# Designing a minibinder against an SgcJ/EcaC family oxidoreductase

The target was an SgcJ/EcaC family oxidoreductase from Microcoleaceae.

Target sequence: MKAQVFSLLITLLLVSGCTNQSNTAATSPASEANNSQKVVPVNTQVVAANPEESKKEVAATTQKWIDTVTSGKPNVVDEVVALYSPDALLWATVSKQKRDSSQELRDYFEVFAKLPELKAEGYKPVIRVYNNVAINSGYYTFTYKGEGNKKKAVPARYTFVYVKGNDGKWMIVEHHSSAIPKAPENLKPAVD

Starting binder: GSSDAEELERMVDAFDKLVEEMRKFIKANGLDPSSEEDHEKQQAFIREFKKEHPANFGFDEDDQ

This is the structural model for those sequences.
């Protein structure tokens, strides 16, 4: 009434058309009064997951990791480390050391990503998606030019764990890679 | 078996050593690892290290 007198006068002018048949006005004006069409509350408890689309995205993200680590570019280490979350954990195939900081990841890739003629083949993923978390497990074989121009192969089994951030990017939070044990006589590279 | 496991362990130990020596090399020489010139210095360092530590990680490809 006191501060509302000013508001009531304005409201009465607007409401003078509503004292009649407010049923249609209540329905329409409520939706129109909201006019929150541009601002719709997002139900954060209901994530519209598309598991098949997410599997394709994760498969492509791991392919990007492969393409990046094998790129042979001078900035390869910056680019490959950028694919990892800041809190990522790496258990690399050719290292006994757990690597759980950006510097420890850099240290590893300053050697691994700079191996002569580093290439990858036999990328064979199995991807499972749980909302914003995905697990890519499978095989890859890295090859590089060893001493005497001999081609060396490192067949491995991997697991990548990804988390999809608010920016829509799948970031590596866990990467485990282990060598496939050598057979006594003949060890073939992992299946393509 | 066990001789293969010992060889694999030596290869991994040599790789971890190379990682440590590369870190020291970058620091001691003030390298920018992303520059083309310093990138080639790092690749040369890897080649020289492998001459003195001939164990390679991985297996020879027999038929290709």
């Amino acid at each position: 009434m006191k501060a509302q007198v000013f508001s009531l006068l304005i409201t009465l002018l607007l409401v003078s058309g509503c004292t009649n048949q407010s049923n249609t006005a209540a329905t329409s004006p409520a939706s129109e009064a909201n006019n929150s069409q541009k601002v719709v509350p997002v139900n954060t408890q209901v994530v519209a997951a598309n598991p098949e689309e997410s599997k394709k995205e994760v498969a492509a993200t791991t392919q990007k990791w492969i393409d990046t680590v094998t790129s042979g570019k001078p900035n390869v280490v910056d680019e490959v480390v950028a694919l990892y979350s800041p809190d990522a954990l790496l258990w690399a195939t050719v290292s006994k050391q757990k690597r759980d900081s950006s510097q420890e990841l850099r240290d590893y890739f300053e050697v691994f990503a700079k191996l002569p003629e580093l290439k990858a083949e036999g990328y064979k993923p199995v991807i499972r998606v749980y909302n914003n978390v995905a697990i890519n497990s499978g095989y890859y074989t890295f090859t590089y030019k060893g001493e005497g121009n001999k081609k060396k192969a490192v067949p491995a089994r991997y697991t990548f764990v990804y988390v999809k951030g608010n920016d829509g990017k799948w970031m590596i939070v866990e990467h485990h890679s282990s060598a496939i044990p050598k057979a006594p006589e003949n060890l073939k590279p992992a299946v393509d | 078996g066990s001789s293969d496991a010992e060889e694999l362990e030596r290869m991994v130990d040599a790789f971890d050593k190379l990682v440590e020596e590369m870190r020291k090399f970058i620091k001691a020489n003030g390298l920018d690892p992303s520059s083309e010139e310093d990138h080639e210095k790092q690749q040369a360092f890897i080649r020289e290290f492998k001459k003195e530590h001939p164990a390679n990680f991985g297996f020879d490809e027999d038929d290709q």

All structures and binding changes described here were computed, and none was measured in the lab.

Round 1. The verdict on E9→D with Q42→N was a large drop in predicted binding. Each substitution shortened a side chain by one carbon. In the binder's first helix, E9 had formed a salt bridge with target K96, which D9 only grazed. In the second helix, Q42 had hydrogen-bonded to target E110 and K114 and packed against the lysine, whereas N42 kept only the bond to E110. Binder Q43 gained a hydrogen bond to the K114 backbone. Lost reach may explain the drop, though either site could be responsible. The starting design remained the reference.

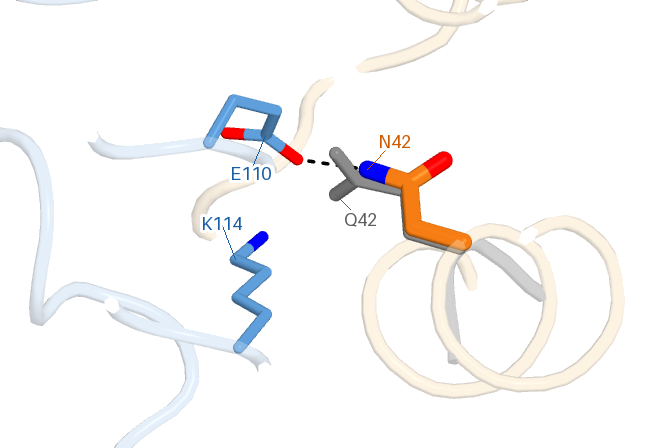
Q42→N beside target E110 and K114, with the old side chain in gray, the new one in orange and target residues in blue. In every panel, a dashed line is a polar contact in that particular model; the text follows the consensus of the predictions, so the two can differ.

Round 2. In our calculations, V12→E with Q64→L was predicted to strengthen binding. E12, in the first helix, packed on the same target loop residues as the valine had: V94, S95 and K96. An acid may suit the neighborhood of K96, although it made no salt bridge. At the binder's C terminus, Q64 had lacked a steady partner, while L64 settled on target A153, a natural match for a nonpolar side chain. Binder D60 stopped packing on target K152. The gain could not be assigned to one substitution, and both entered the new reference.

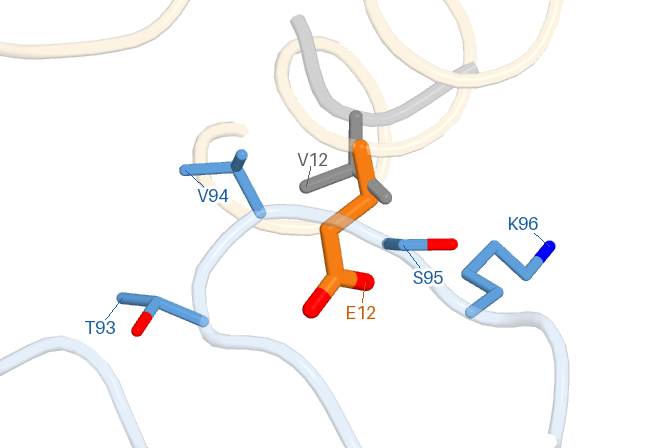
V12→E beside target T93, V94, S95 and K96.

Round 3. Honestly, the mutant combining E12→K, D16→Y and Q43→N looked like a big step backward in the predictions. It could not be placed on the target with confidence, so only the old contacts offer clues. Binder D16 had hydrogen-bonded to target S95 and the K96 backbone and formed a salt bridge with R99, a network that a bulky, uncharged tyrosine would struggle to reproduce. K12 would also bring positive charge toward target K96. Q43 had only brushed target K114. Any of the three might have contributed, and none was kept.

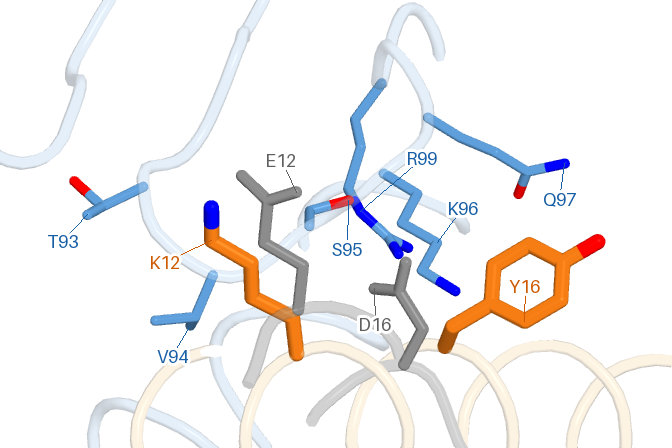
D16→Y and E12→K near target T93, V94, S95, K96, Q97 and R99.

Round 4. The binder with K51→A roughly matched the reference in predicted binding. This position in the second helix made only glancing contact with target E147, whether it held lysine or alanine. Despite their opposite charges, K51 and E147 had not formed a salt bridge, so there was probably little to lose. The reference kept its lysine.

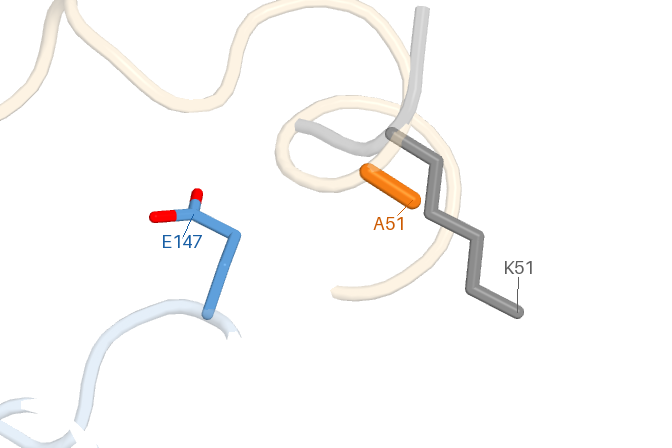
K51→A near target E147.

Round 5. Relative to the reference, I46→V with D63→N was predicted to bind far worse. I46, in the second helix, had packed against target K114, whose long hydrocarbon stem can serve as a nonpolar surface. The smaller valine lost that contact and merely skimmed target L115 and P116. In the binder's tail, D63 and N63 both lay at the fringe of target K182. The lost packing was the more visible change, but removing a negative charge near a lysine could also have mattered. Both substitutions were dropped.

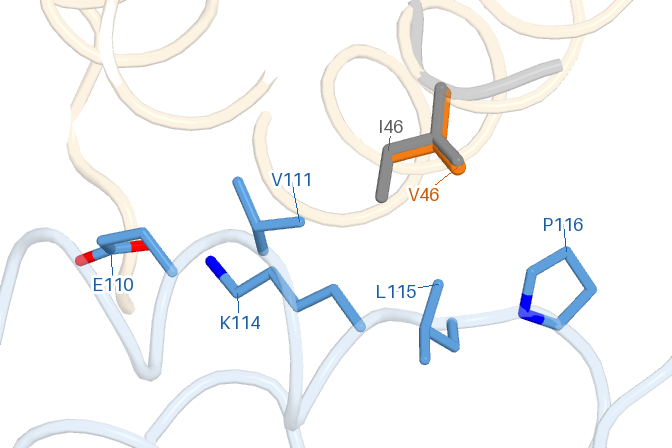
I46→V among target E110, V111, K114, L115 and P116.

Round 6. With P33→Y, the modelled binder held the target much less firmly. P33, in the loop between the binder's helices, had packed on target E110 and made a backbone hydrogen bond to K114. Tyrosine spread across target V77, R106 and E110, and binder R23 gained contact with target Q103, but the bond to K114 disappeared. Proline's rigid ring may have held the loop in the shape that bond required, and the extra contacts evidently did not compensate. Proline stayed.

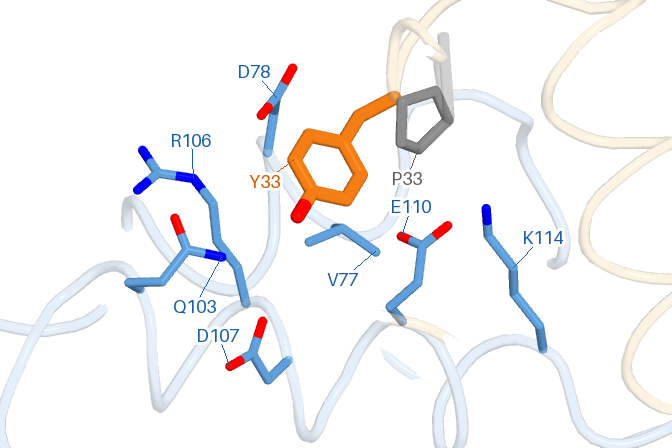
P33→Y with target V77, D78, Q103, R106, D107, E110 and K114.

Round 7. The verdict on E7→W with N56→A was reduced predicted binding. E7, early in the first helix, had just reached target K182, and the tryptophan found no steady partner. In the tail, N56 had packed on target K152, a contact that alanine lost. Binder M11 gained packing on target V94. Both substituted sites thus withdrew from the target, which may account for the decline, though their shares could not be separated. Neither change was retained.

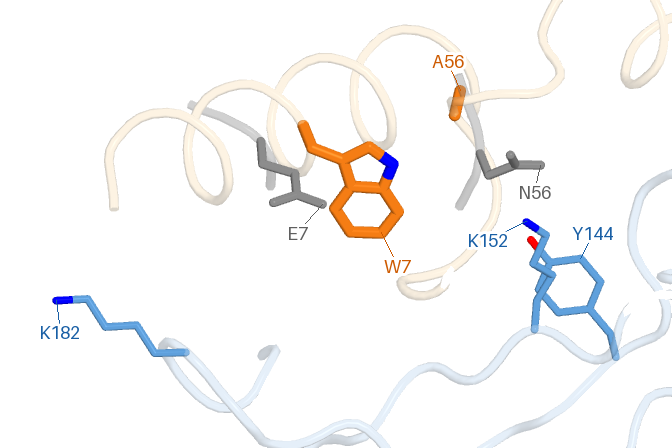
N56→A and E7→W with target Y144, K152 and K182.

Round 8. In our calculations, L64→I was predicted to leave binding about the same. Isoleucine preserved the terminal residue's packing on target A153 and added P155. The two side chains are equal in size and similarly nonpolar, and this patch seemed to accept either shape. L64 remained in the reference.

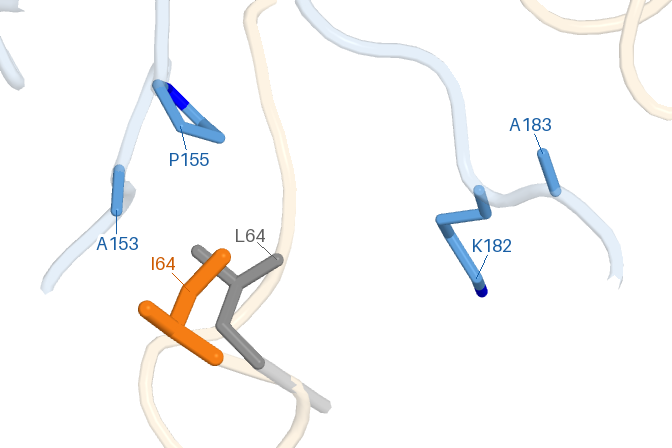
L64→I beside target A153, P155, K182 and A183.

Round 9. The I46→E mutant looked like a step backward in the predictions. A glutamate near target K114 might have formed a salt bridge, but it only grazed K114, L115 and P116. The isoleucine's packing on K114 was lost, as was that of binder Q42, while binder M11 gained contact with target V94. Together with the valine in round 5, this suggested that position 46 needs enough nonpolar bulk to rest against the lysine's stem. I46 was kept.

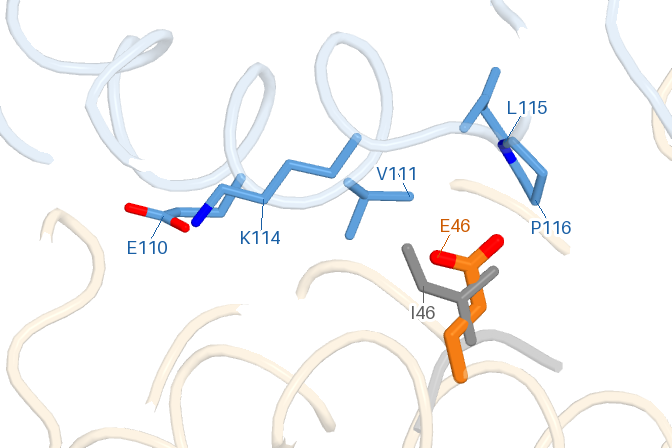
I46→E among target E110, V111, K114, L115 and P116.

Round 10. The binder with I26→L was predicted to fall far short of the reference. I26, late in the first helix, had packed on target E110, and the leucine variant yielded no reliable placement on the target. Leucine branches one carbon farther from the backbone, which might disturb a tight fit at the interface or within the binder. The contacts alone did not explain so large an effect. The reference was unchanged.

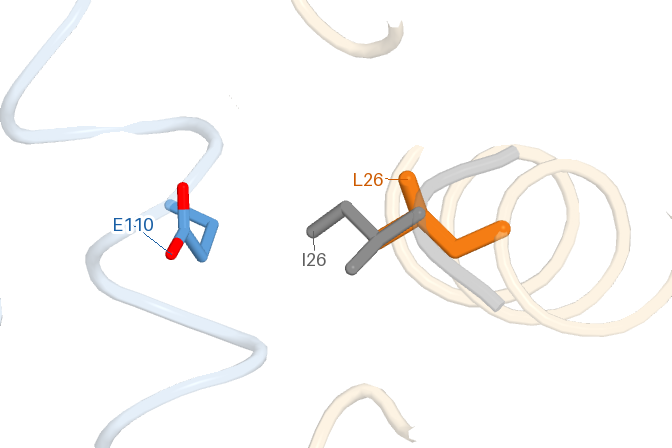
I26→L near target E110.

Round 11. Relative to the reference, the combination of D4→S, H39→S and K50→M was predicted to bind better. Near the N terminus, D4 had made no steady contact, and S4 came only to the edge of target P181 and K182. In the second helix, S39 kept the histidine's packing on target P74 and replaced its packing on K114 with a hydrogen bond. Farther along, K50 had skimmed target Y144, G146 and E147, whereas M50 packed on P116, Y144 and G146. A flexible, uncharged methionine plausibly suits those proline and aromatic surfaces, but no substitution was tested alone. All three went into the new reference.

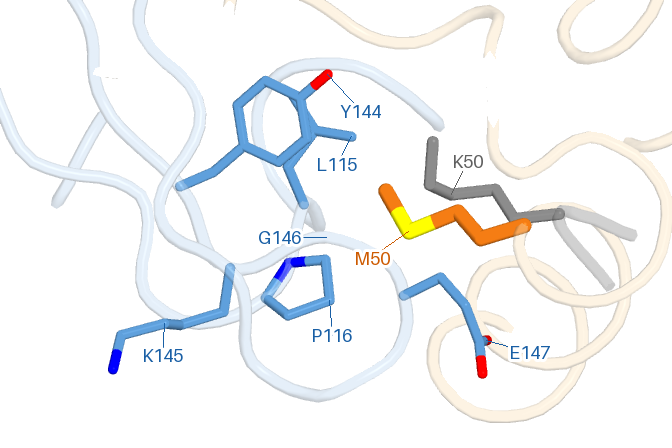
K50→M with target L115, P116, Y144, K145, G146 and E147.

Round 12. With F57→I and F59→W, the modelled binder held the target about as firmly as before. Both positions lie in the tail. I57 retained the phenylalanine's packing and backbone hydrogen bond with target Y144. W59 preserved the backbone pairing with target A153 and added packing on P155, A179, P181 and K182, while binder Q43 gained packing on target K114. Preserving the backbone bonds may have helped, but the added surface brought no clear benefit. Both phenylalanines stayed.

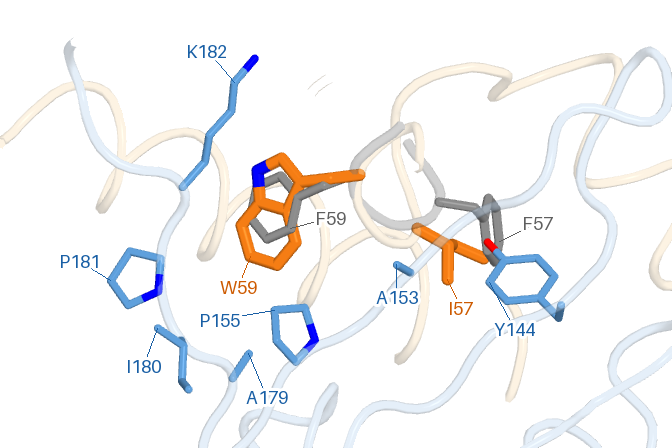
F59→W and F57→I with target Y144, A153, P155, A179, I180, P181 and K182.

Round 13. The verdict on F59→E was essentially unchanged predicted binding. The backbone hydrogen bond to target A153 disappeared, and the glutamate made only faint contact with target K151 and K152. Attraction to those lysines might have offset the loss, but the contacts did not establish that. With phenylalanine, tryptophan and glutamate all faring alike, neither an aromatic ring nor that backbone bond appeared essential here. F59 was retained.

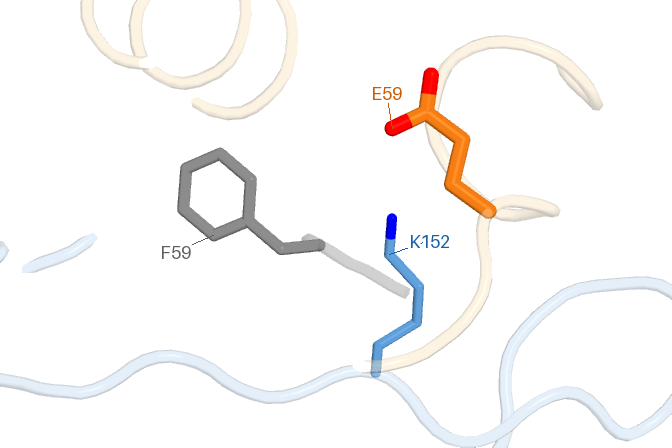
F59→E near target K152, with the old binder laid onto the new pose.

Round 14. In our calculations, R23→Q was predicted to make little difference to binding. Both side chains, in the first helix, packed on target D107. The arginine's salt bridge to D107 in the starting design was already absent from the reference, which may be why its charge was dispensable. Elsewhere, binder E12 gained packing on target S95, and binder V19 lost it on target Y108. R23 stayed.

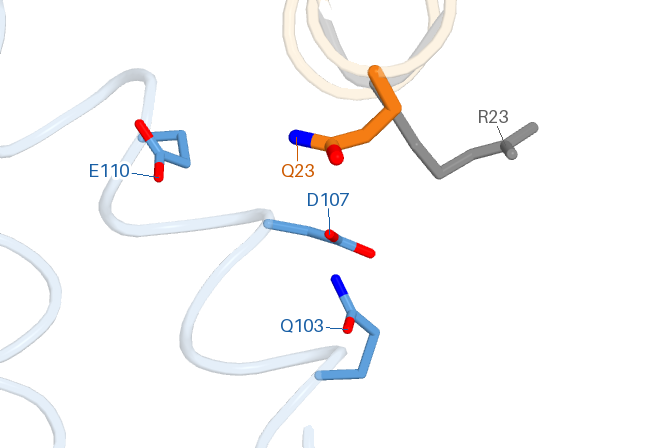
R23→Q beside target Q103, D107 and E110.

Round 15. Honestly, the A55→G mutant looked like an improvement in the predictions. A55, in the loop after the second helix, had no steady target contact, whereas G55 made a backbone hydrogen bond to target E147. Glycine can adopt backbone angles that alanine disfavors, which may have let the loop turn toward the target. The gain came even though binder F15 lost its packing on target Y108, V111 and F112. G55 was carried forward.

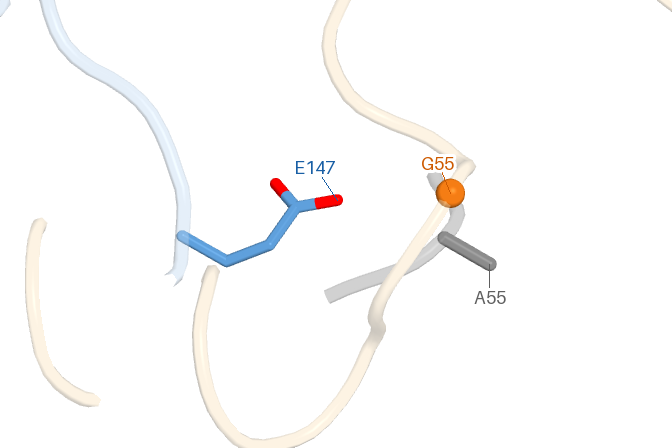
A55→G beside target E147.

The best design overall came from round 15 and carried D4→S, V12→E, H39→S, K50→M, A55→G and Q64→L. It was predicted to bind far better than the start, with a confidently modelled interface.

Final binder: GSSSAEELERMEDAFDKLVEEMRKFIKANGLDPSSEEDSEKQQAFIREFMKEHPGNFGFDEDDL

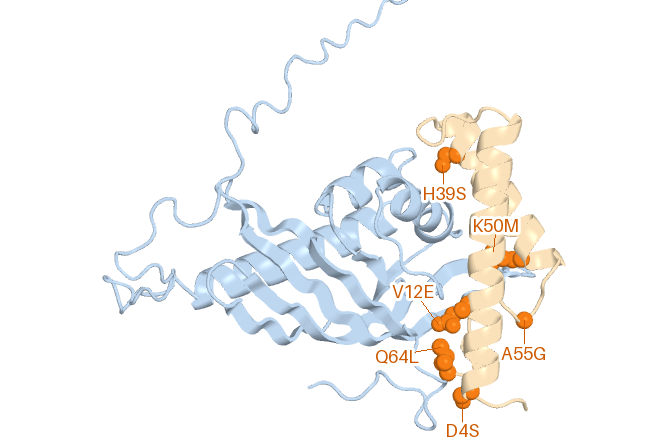
The whole final complex, with the target in pale blue, the binder in pale orange and side chains that differ from the start as orange spheres.

Against this target, the predictions favor a first helix with acidic residues facing the basic loop around target K96 and R99. Binder E9, D13 and D16 supplied the salt bridges, with E12 packing alongside. Variants that shortened E9, or that combined lysine at 12 with tyrosine at 16, fared badly, although each included other changes. Nonpolar binder residues M11, F15, L18, V19 and M22 covered target V94 and V111, but were never varied.

Around target E110 and K114, the predictions favor a precise fit: isoleucine at binder positions 26 and 46, proline at 33, and hydrogen bonds from a small S39 and a full-length Q42. Single substitutions argued most directly against leucine at 26, tyrosine at 33 and glutamate at 46.

Toward the tail, they favor methionine at binder position 50 against target P116, glycine at 55 for a backbone bond to target E147, and leucine or isoleucine at 64 against target A153. Binder D60 and E61 complemented target K152 and K151. Positions 23, 51, 57 and 59 tolerated the replacements tried, and adding aromatic bulk to gain contacts never improved predicted binding.